# Shaping a minibinder against an archaeal KaiC-like protein

A phenylalanine sits on a loop between a strand and a helix in the target, a KaiC-like domain-containing protein from a Desulfurococcaceae archaeon. An 85-residue minibinder was modelled against that site. Every structure and outcome here is a computed prediction, and none was measured in an assay.

Target sequence: MRVISDLRELMEVVYGRDVVLVVISRTGVPEARVLQKTLRRIEEKSRGLVTTVMFLSEELKNDTVTISLFFKGVEVVRQDGIFGNEKKDYEALKWTISSVLNSRGVETPF

Starting binder: MSEEEKERKERIIEKAKEFLERKGYEGVEIYSFIPVDLEGDDFILPIYDHAKGDFLFLFYDSDSDEIVFVRTASKEELEELEEAQ

This is the structural model for those sequences.
């Protein structure tokens, strides 16, 4: 998991990797802290297929947590909100990633 | 379907409409309730977003009794989910 606050750096990761999962939040949001463990688990269980990023932006106007899944530089999923439960968030994201990648002919190791 | 189950689903639909309004979604229709097999009481509510011509999935969490998030979905994903029922 990488922590990034610079948009140019984020785009370098998104365009440099096949599969990138990005959590977008302000610093200090409790829901985003729950996702740090979830992101580490996703990256580990995917055996590095999924690169995970926590993108912290002070330009956000509220404490909303959003998630974007990029495939080959294209946003293919956008999610607004989370369960706020590590197990449920992991299983939901695992399912979403698997669904998207399988539909594009990519087998996931989950 | 029991009257209690029908009333519960109607209540969940109202929560979904409120969630969508708070998030700024307009012109959406709720298609169905698709159970999440793991817990049995959680649902996906698929919605068509007429403004974008795409589907959305709302996730209902029975533990909190709330719609907890929405994500984008494809028509193909919805069809696969319905076939798995």
């Amino acid at each position: 998991m990488r922590v990034i606050s610079d948009l140019r750096e984020l785009m370098e990761v998104v365009y440099g990797r096949d599969v990138v999962l990005v959590v977008i939040s302000r610093t200090g949001v409790p829901e985003a802290r729950v996702l740090q463990k979830t992101l580490r688990r996703i990256e580990e269980k995917s055996r590095g297929l999924v690169t995970t990023v926590m993108f912290l932006s002070e330009e956000l106007k509220n404490d909303t947590v959003t998630i974007s899944l990029f495939f080959k530089g294209v946003e293919v999923v956008r999610q607004d909100g989370i369960f706020g439960n590590e197990k449920k968030d992991y299983e939901a994201l695992k399912w979403t990633i698997s669904s998207v990648l399988n539909s594009r002919g990519v087998e996931t190791p989950f | 379907m029991s009257e209690e189950e029908k009333e519960r689903k109607e209540r969940i639909i109202e929560k979904a409409k409120e969630f969508l309004e708070r998030k700024g979604y307009e012109g959406v229709e709720i298609y169905s309730f698709i159970p999440v097999d793991l817990e049995g009481d959680d649902f996906i509510l698929p919605i068509y977003d007429h403004a974008k011509g795409d589907f959305l999935f709302l996730f209902y969490d029975s533990d909190s009794d709330e719609i907890v998030f929405v994500r984008t979905a494809s028509k193909e994903e919805l069809e696969e989910l319905e076939e798995a029922q």

The binder's fourth strand paired with the target's strand, V70 and T72 making backbone hydrogen bonds to target D80 and R78. Binder F59, D61, V68 and F69 surrounded the phenylalanine, F83, while binder D42, D61 and D63 formed salt bridges with target K88. Binder I44, F59 and L81 met target W95. This was the first working design.

## T72I and E80K

This mutant was predicted to be deleterious. On the binder's second helix, K80 reached target W95 and S99, but I72 lost the threonine's hydrogen bonds to target R78. The binder shifted and its V70 let go of target D80, suggesting that new helix contacts could not repay lost strand pairing.

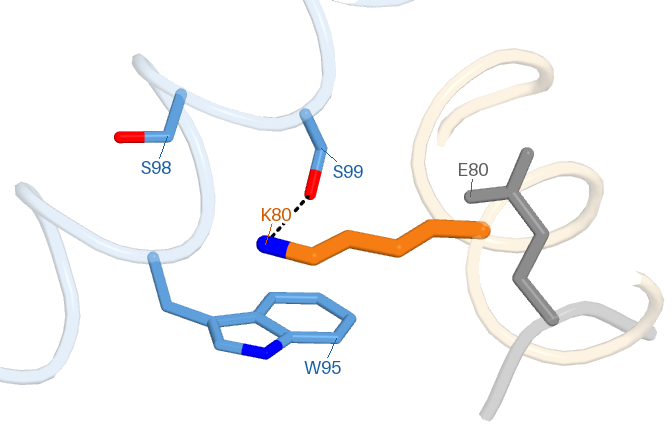
E80K beside target W95, S98 and S99, with the old side chain gray, the new one orange and target residues blue. Here and below, any dashes link polar atoms that lie close in one sampled model; only those that persist from model to model count as bonds in the text.

## I44V and A73F

The prediction was strongly deleterious. The binder could not be placed reliably. Valine shortened a strand residue that had touched target W95, and phenylalanine added bulk where alanine had no stable contact; either could have been responsible.

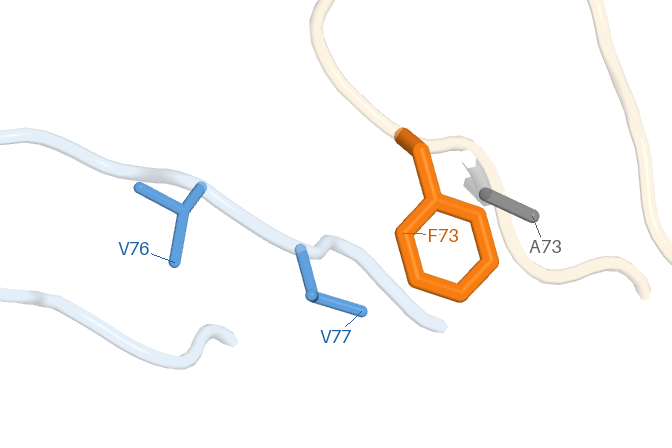
A73F with target V76 and V77.

## D61A, E77D and E80K

Together these were predicted to be highly deleterious. Binder A61 still touched target F83 but could not form the salt bridge to K88. Binder D77 kept the hydrogen bond to target S99, and K80 bonded to S99 and S103. Those gains apparently failed to offset the missing charge and the departure of binder I44 and F59 from target W95.

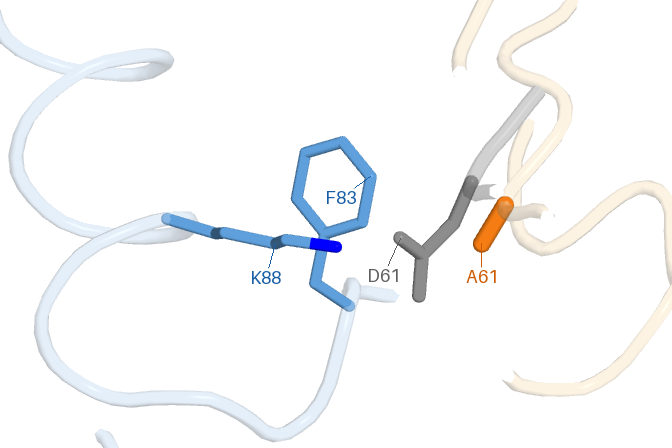
D61A with target F83 and K88.

## F59Y, S64L and A73F

This combination was computed to be strongly deleterious. Binder Y59 kept target F83 but lost W95, F73 found target V77, and L64 made no lasting contact. Elsewhere, binder D42, I44 and F69 parted from target K88, W95 and I82, respectively. A73F had now appeared in two poor mutants, making it a suspect, though it was never isolated.

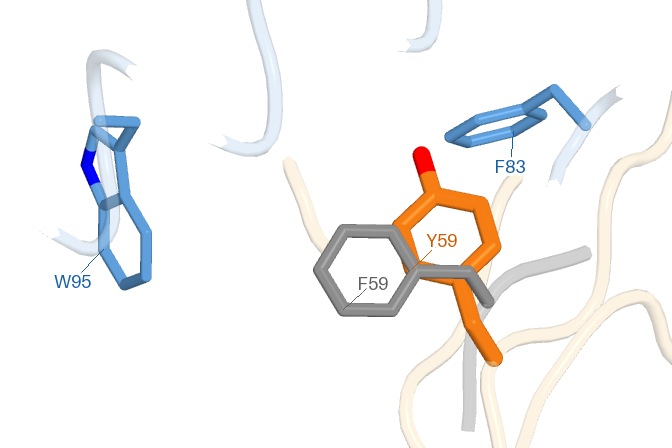
F59Y with target F83 and W95.

## E77D and A84R

These second-helix changes were predicted to be deleterious. Binder R84 gained a contact with target W95, but the shorter D77 only grazed target S99, where glutamate had made a hydrogen bond. Aspartate had managed that bond in an earlier mutant, so length alone seemed an incomplete explanation.

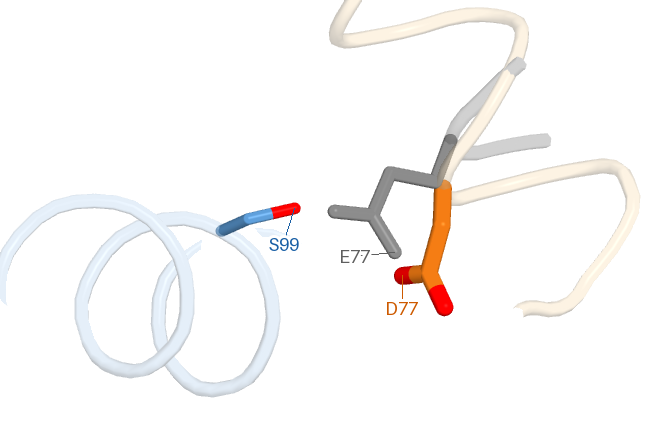
E77D with target S99.

## F59Y, F69L and L81I

Predicted to be beneficial, this mutant became the working design. On the fourth strand, L69 covered the same target residues as phenylalanine had: Q79, G81, I82 and F83. Binder I81 stayed against target W95, while Y59 kept only F83. A smaller hydrophobe at 69 may have fitted the loop more comfortably, but the contacts did not explain the gain.

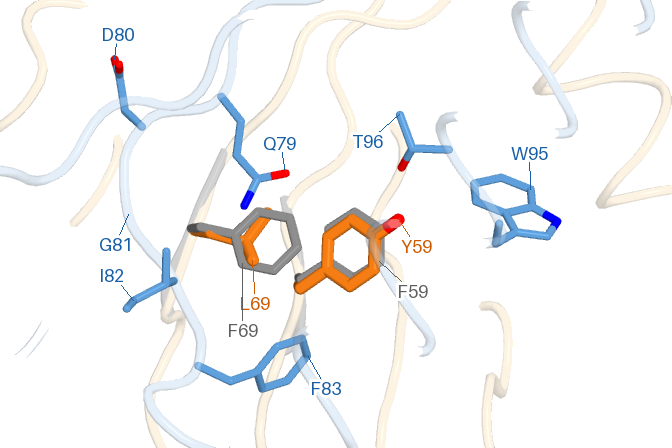
F69L and F59Y with target Q79 through F83, W95 and T96.

## V70I and A73F

This pair was predicted to be severely deleterious. No dependable model of the complex emerged. Both changes enlarged side chains on the pairing strand, where binder V70 had bonded to target D80, so crowding was a plausible cause.

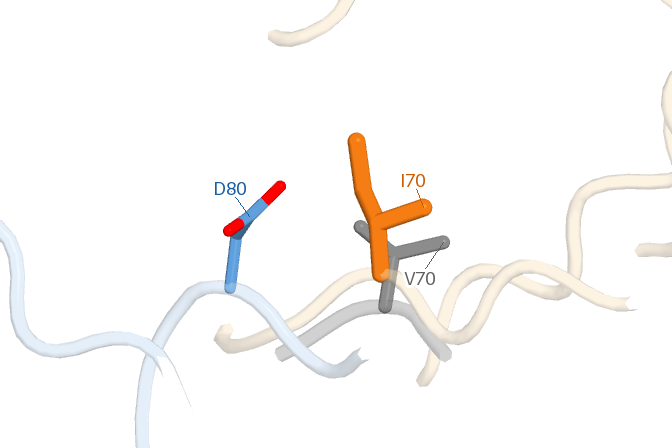
V70I with target D80.

## K6E and S64L

The predicted effect was beneficial, and both changes joined the working design. Position 6, in the binder's first helix, made no lasting target contact before or after. Loop residue L64 now brushed target F83, and binder K23 settled against target T64 and D80. Leucine may have extended the hydrophobic rim around F83, although so light a touch could not establish which change helped.

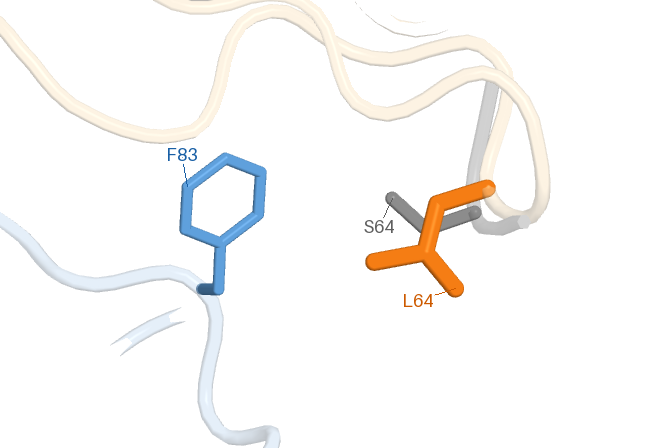
S64L with target F83.

## Y60F, D61S and V70A

These strand changes came out as strongly deleterious in the prediction. Binder A70 preserved the backbone bond to target D80. However, F60 lost the tyrosine's faint contact with target F83, S61 lost both F83 and K88, and binder K23 disengaged. As with D61A, removing the carboxylate was a likely contributor.

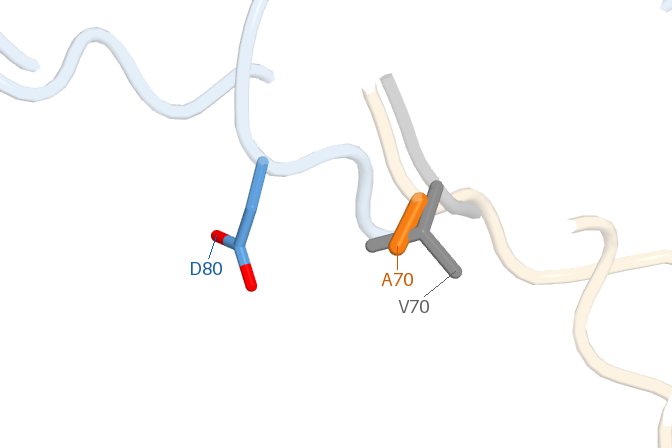
V70A with target D80.

## E21K, V70I and T72I

A large deleterious effect was predicted, and the binder's position became uncertain. Its helical E21 had made no stable target contact, whereas V70 and T72 had paired with target D80 and R78. Isoleucine generally suits strands, but both isoleucine changes had featured in earlier losses, hinting at a tight local fit.

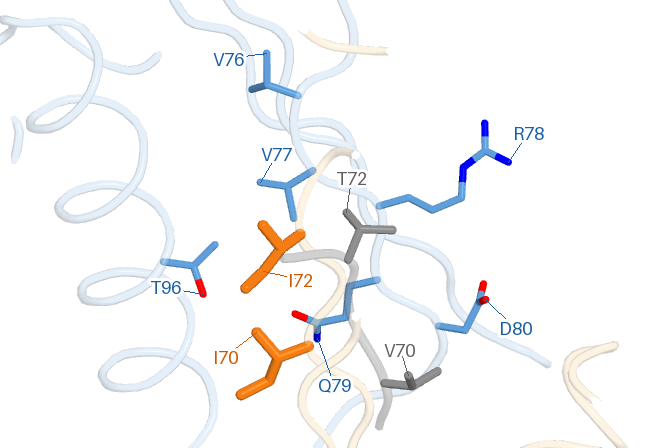
V70I and T72I, laid onto the working design's pose, with target V76 through D80 and T96.

## K23R and R71K

This swap was predicted to be highly deleterious. It preserved charge but yielded no trustworthy complex. Binder K23 had hydrogen-bonded to target T64, while R71 had lain across target V77 and Q79 and bonded to T96. Reach and hydrogen-bond geometry probably mattered at one or both positions.

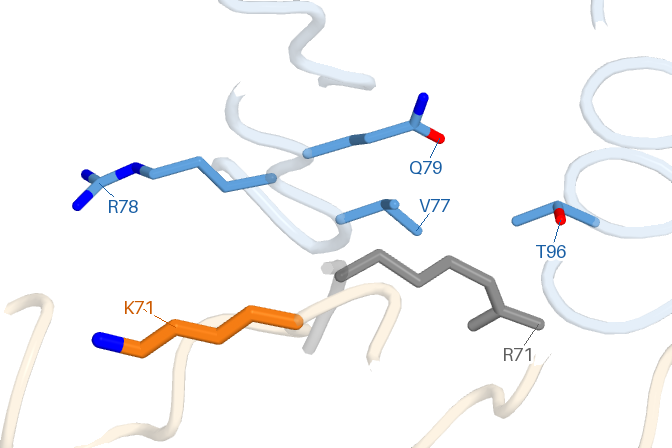
R71K with target V77, R78, Q79 and T96.

## D61E and R71V

Here too the prediction was strongly deleterious, with no reliable placement. Glutamate lengthened the acid that had met target F83 and K88, and valine could offer neither arginine's reach nor its side-chain hydrogen bonding near target T96. Their effects could not be separated.

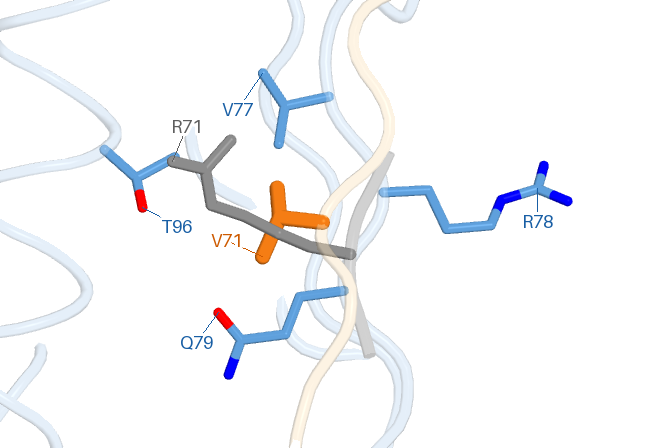
R71V with target V77, R78, Q79 and T96.

## K23A and V68I

The mutant was computed to be severely deleterious. Binder A23 lost target T64 and only skimmed D80. Binder I68 retained target F83 but gave up valine's packing and backbone bond with I82. The changes seemed to loosen both the first helix's hold and the end of the paired strand.

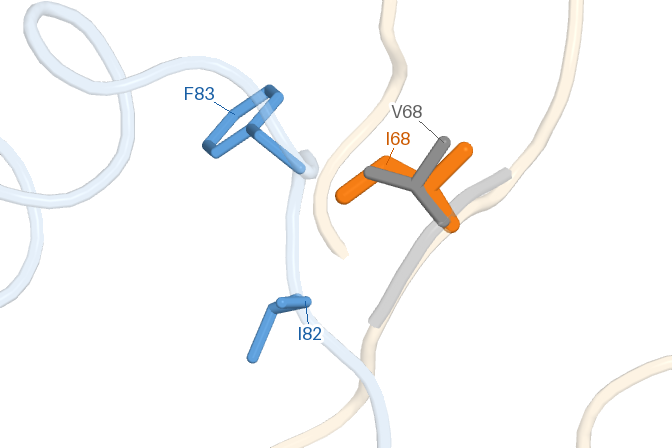
V68I with target I82 and F83.

## D61T, L69D and V70R

These changes were predicted to be strongly deleterious. The binding mode was left unresolved. Threonine removed a charged partner of target K88, aspartate put a charge where leucine had covered target I82 and F83, and arginine added bulk opposite target D80. Each was a plausible liability.

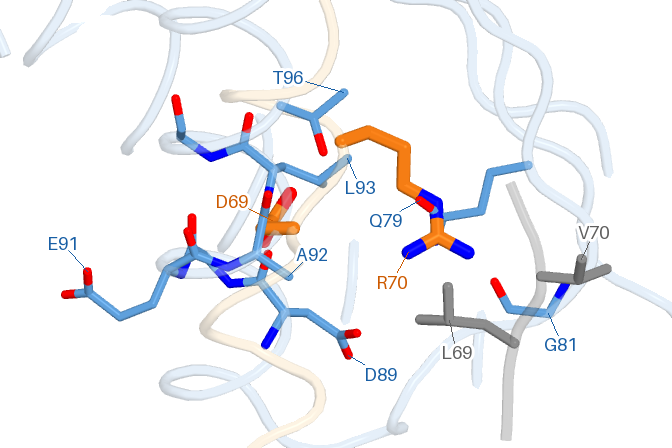
L69D and V70R, laid onto the working design's pose, with target Q79, G81, D89 through K94, and T96.

## L38N, D63R and R71K

The computed effect was again highly deleterious, and no convincing complex formed. Binder L38 had lacked a stable target contact, but loop residue D63 had paired with target K88, which arginine might repel. The repeated R71K could also have contributed.

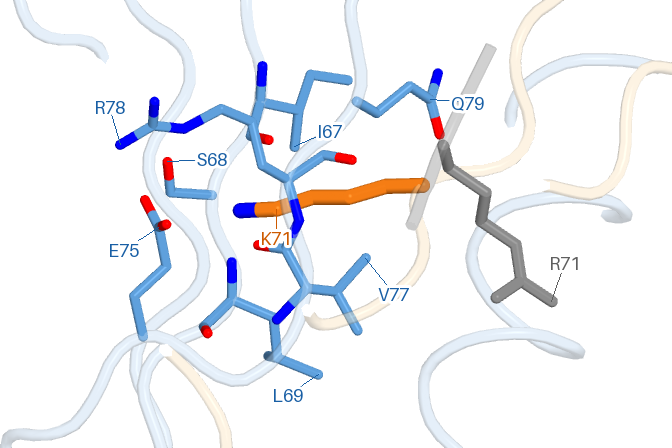
R71K, laid onto the working design's pose, with target residues including E75, V77, R78 and Q79.

## Y59F, L69F and E82L

Two reversions and a helix change were together predicted to be deleterious. Binder F59 touched target A92 as well as F83, F69 kept leucine's partners, and position 82 remained uninvolved. Despite some new packing elsewhere, binder K23 lost target T64 and D80, and binder E39 approached the like-charged target E91. This was consistent with a preference for Y59 or L69, although E82L clouded the comparison.

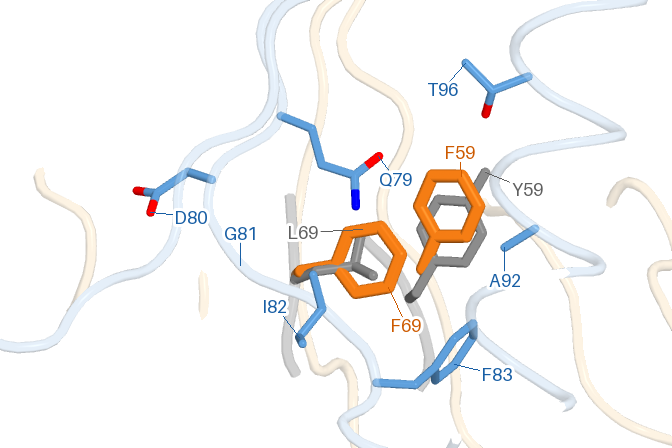
L69F and Y59F with target Q79 through F83, A92 and T96.

## The design with K6E, F59Y, S64L, F69L and L81I

The last working design was the best overall. Its five changes were together predicted to be strongly beneficial relative to the start, and its interface was modelled with confidence.

Final binder: MSEEEEERKERIIEKAKEFLERKGYEGVEIYSFIPVDLEGDDFILPIYDHAKGDFLFLYYDSDLDEIVLVRTASKEELEEIEEAQ

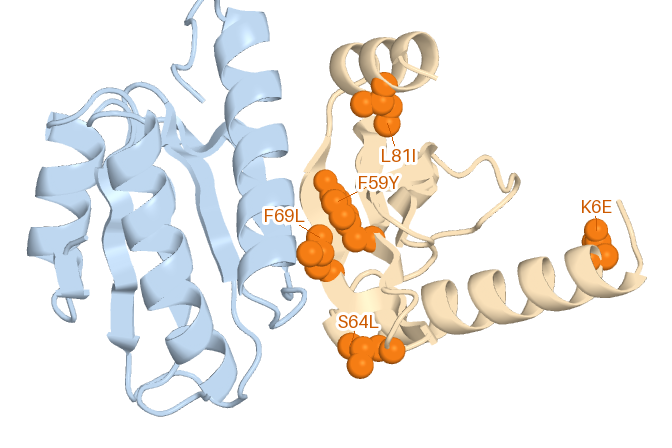
The whole final complex, with the target pale blue, the binder pale orange and the changed side chains as orange spheres.

## What this target wants

The predictions favored a binder strand paired with target I82, D80 and R78 through V68, V70 and T72. Around target F83 they favored binder V68, L69 and Y59, with L64 at the rim. Acidic side chains suited the target's lysines, with binder D42, D61 and D63 facing K88, and E39 facing K87. Binder R71 reached target T96, while binder K23 and Y25 hydrogen-bonded to target T64 and D80. On the second helix, binder E77 met target S99 and hydrophobic I81 met W95.

The predictions disfavored mutants that put isoleucine at binder 68, 70 or 72, placed phenylalanine at 73, or replaced K23, D61, D63 or R71, even conservatively where that was tried. Extra contacts near target W95 and S99 did not rescue the mutants that made them. Because every change came in combination, these preferences remain inferences about individual positions.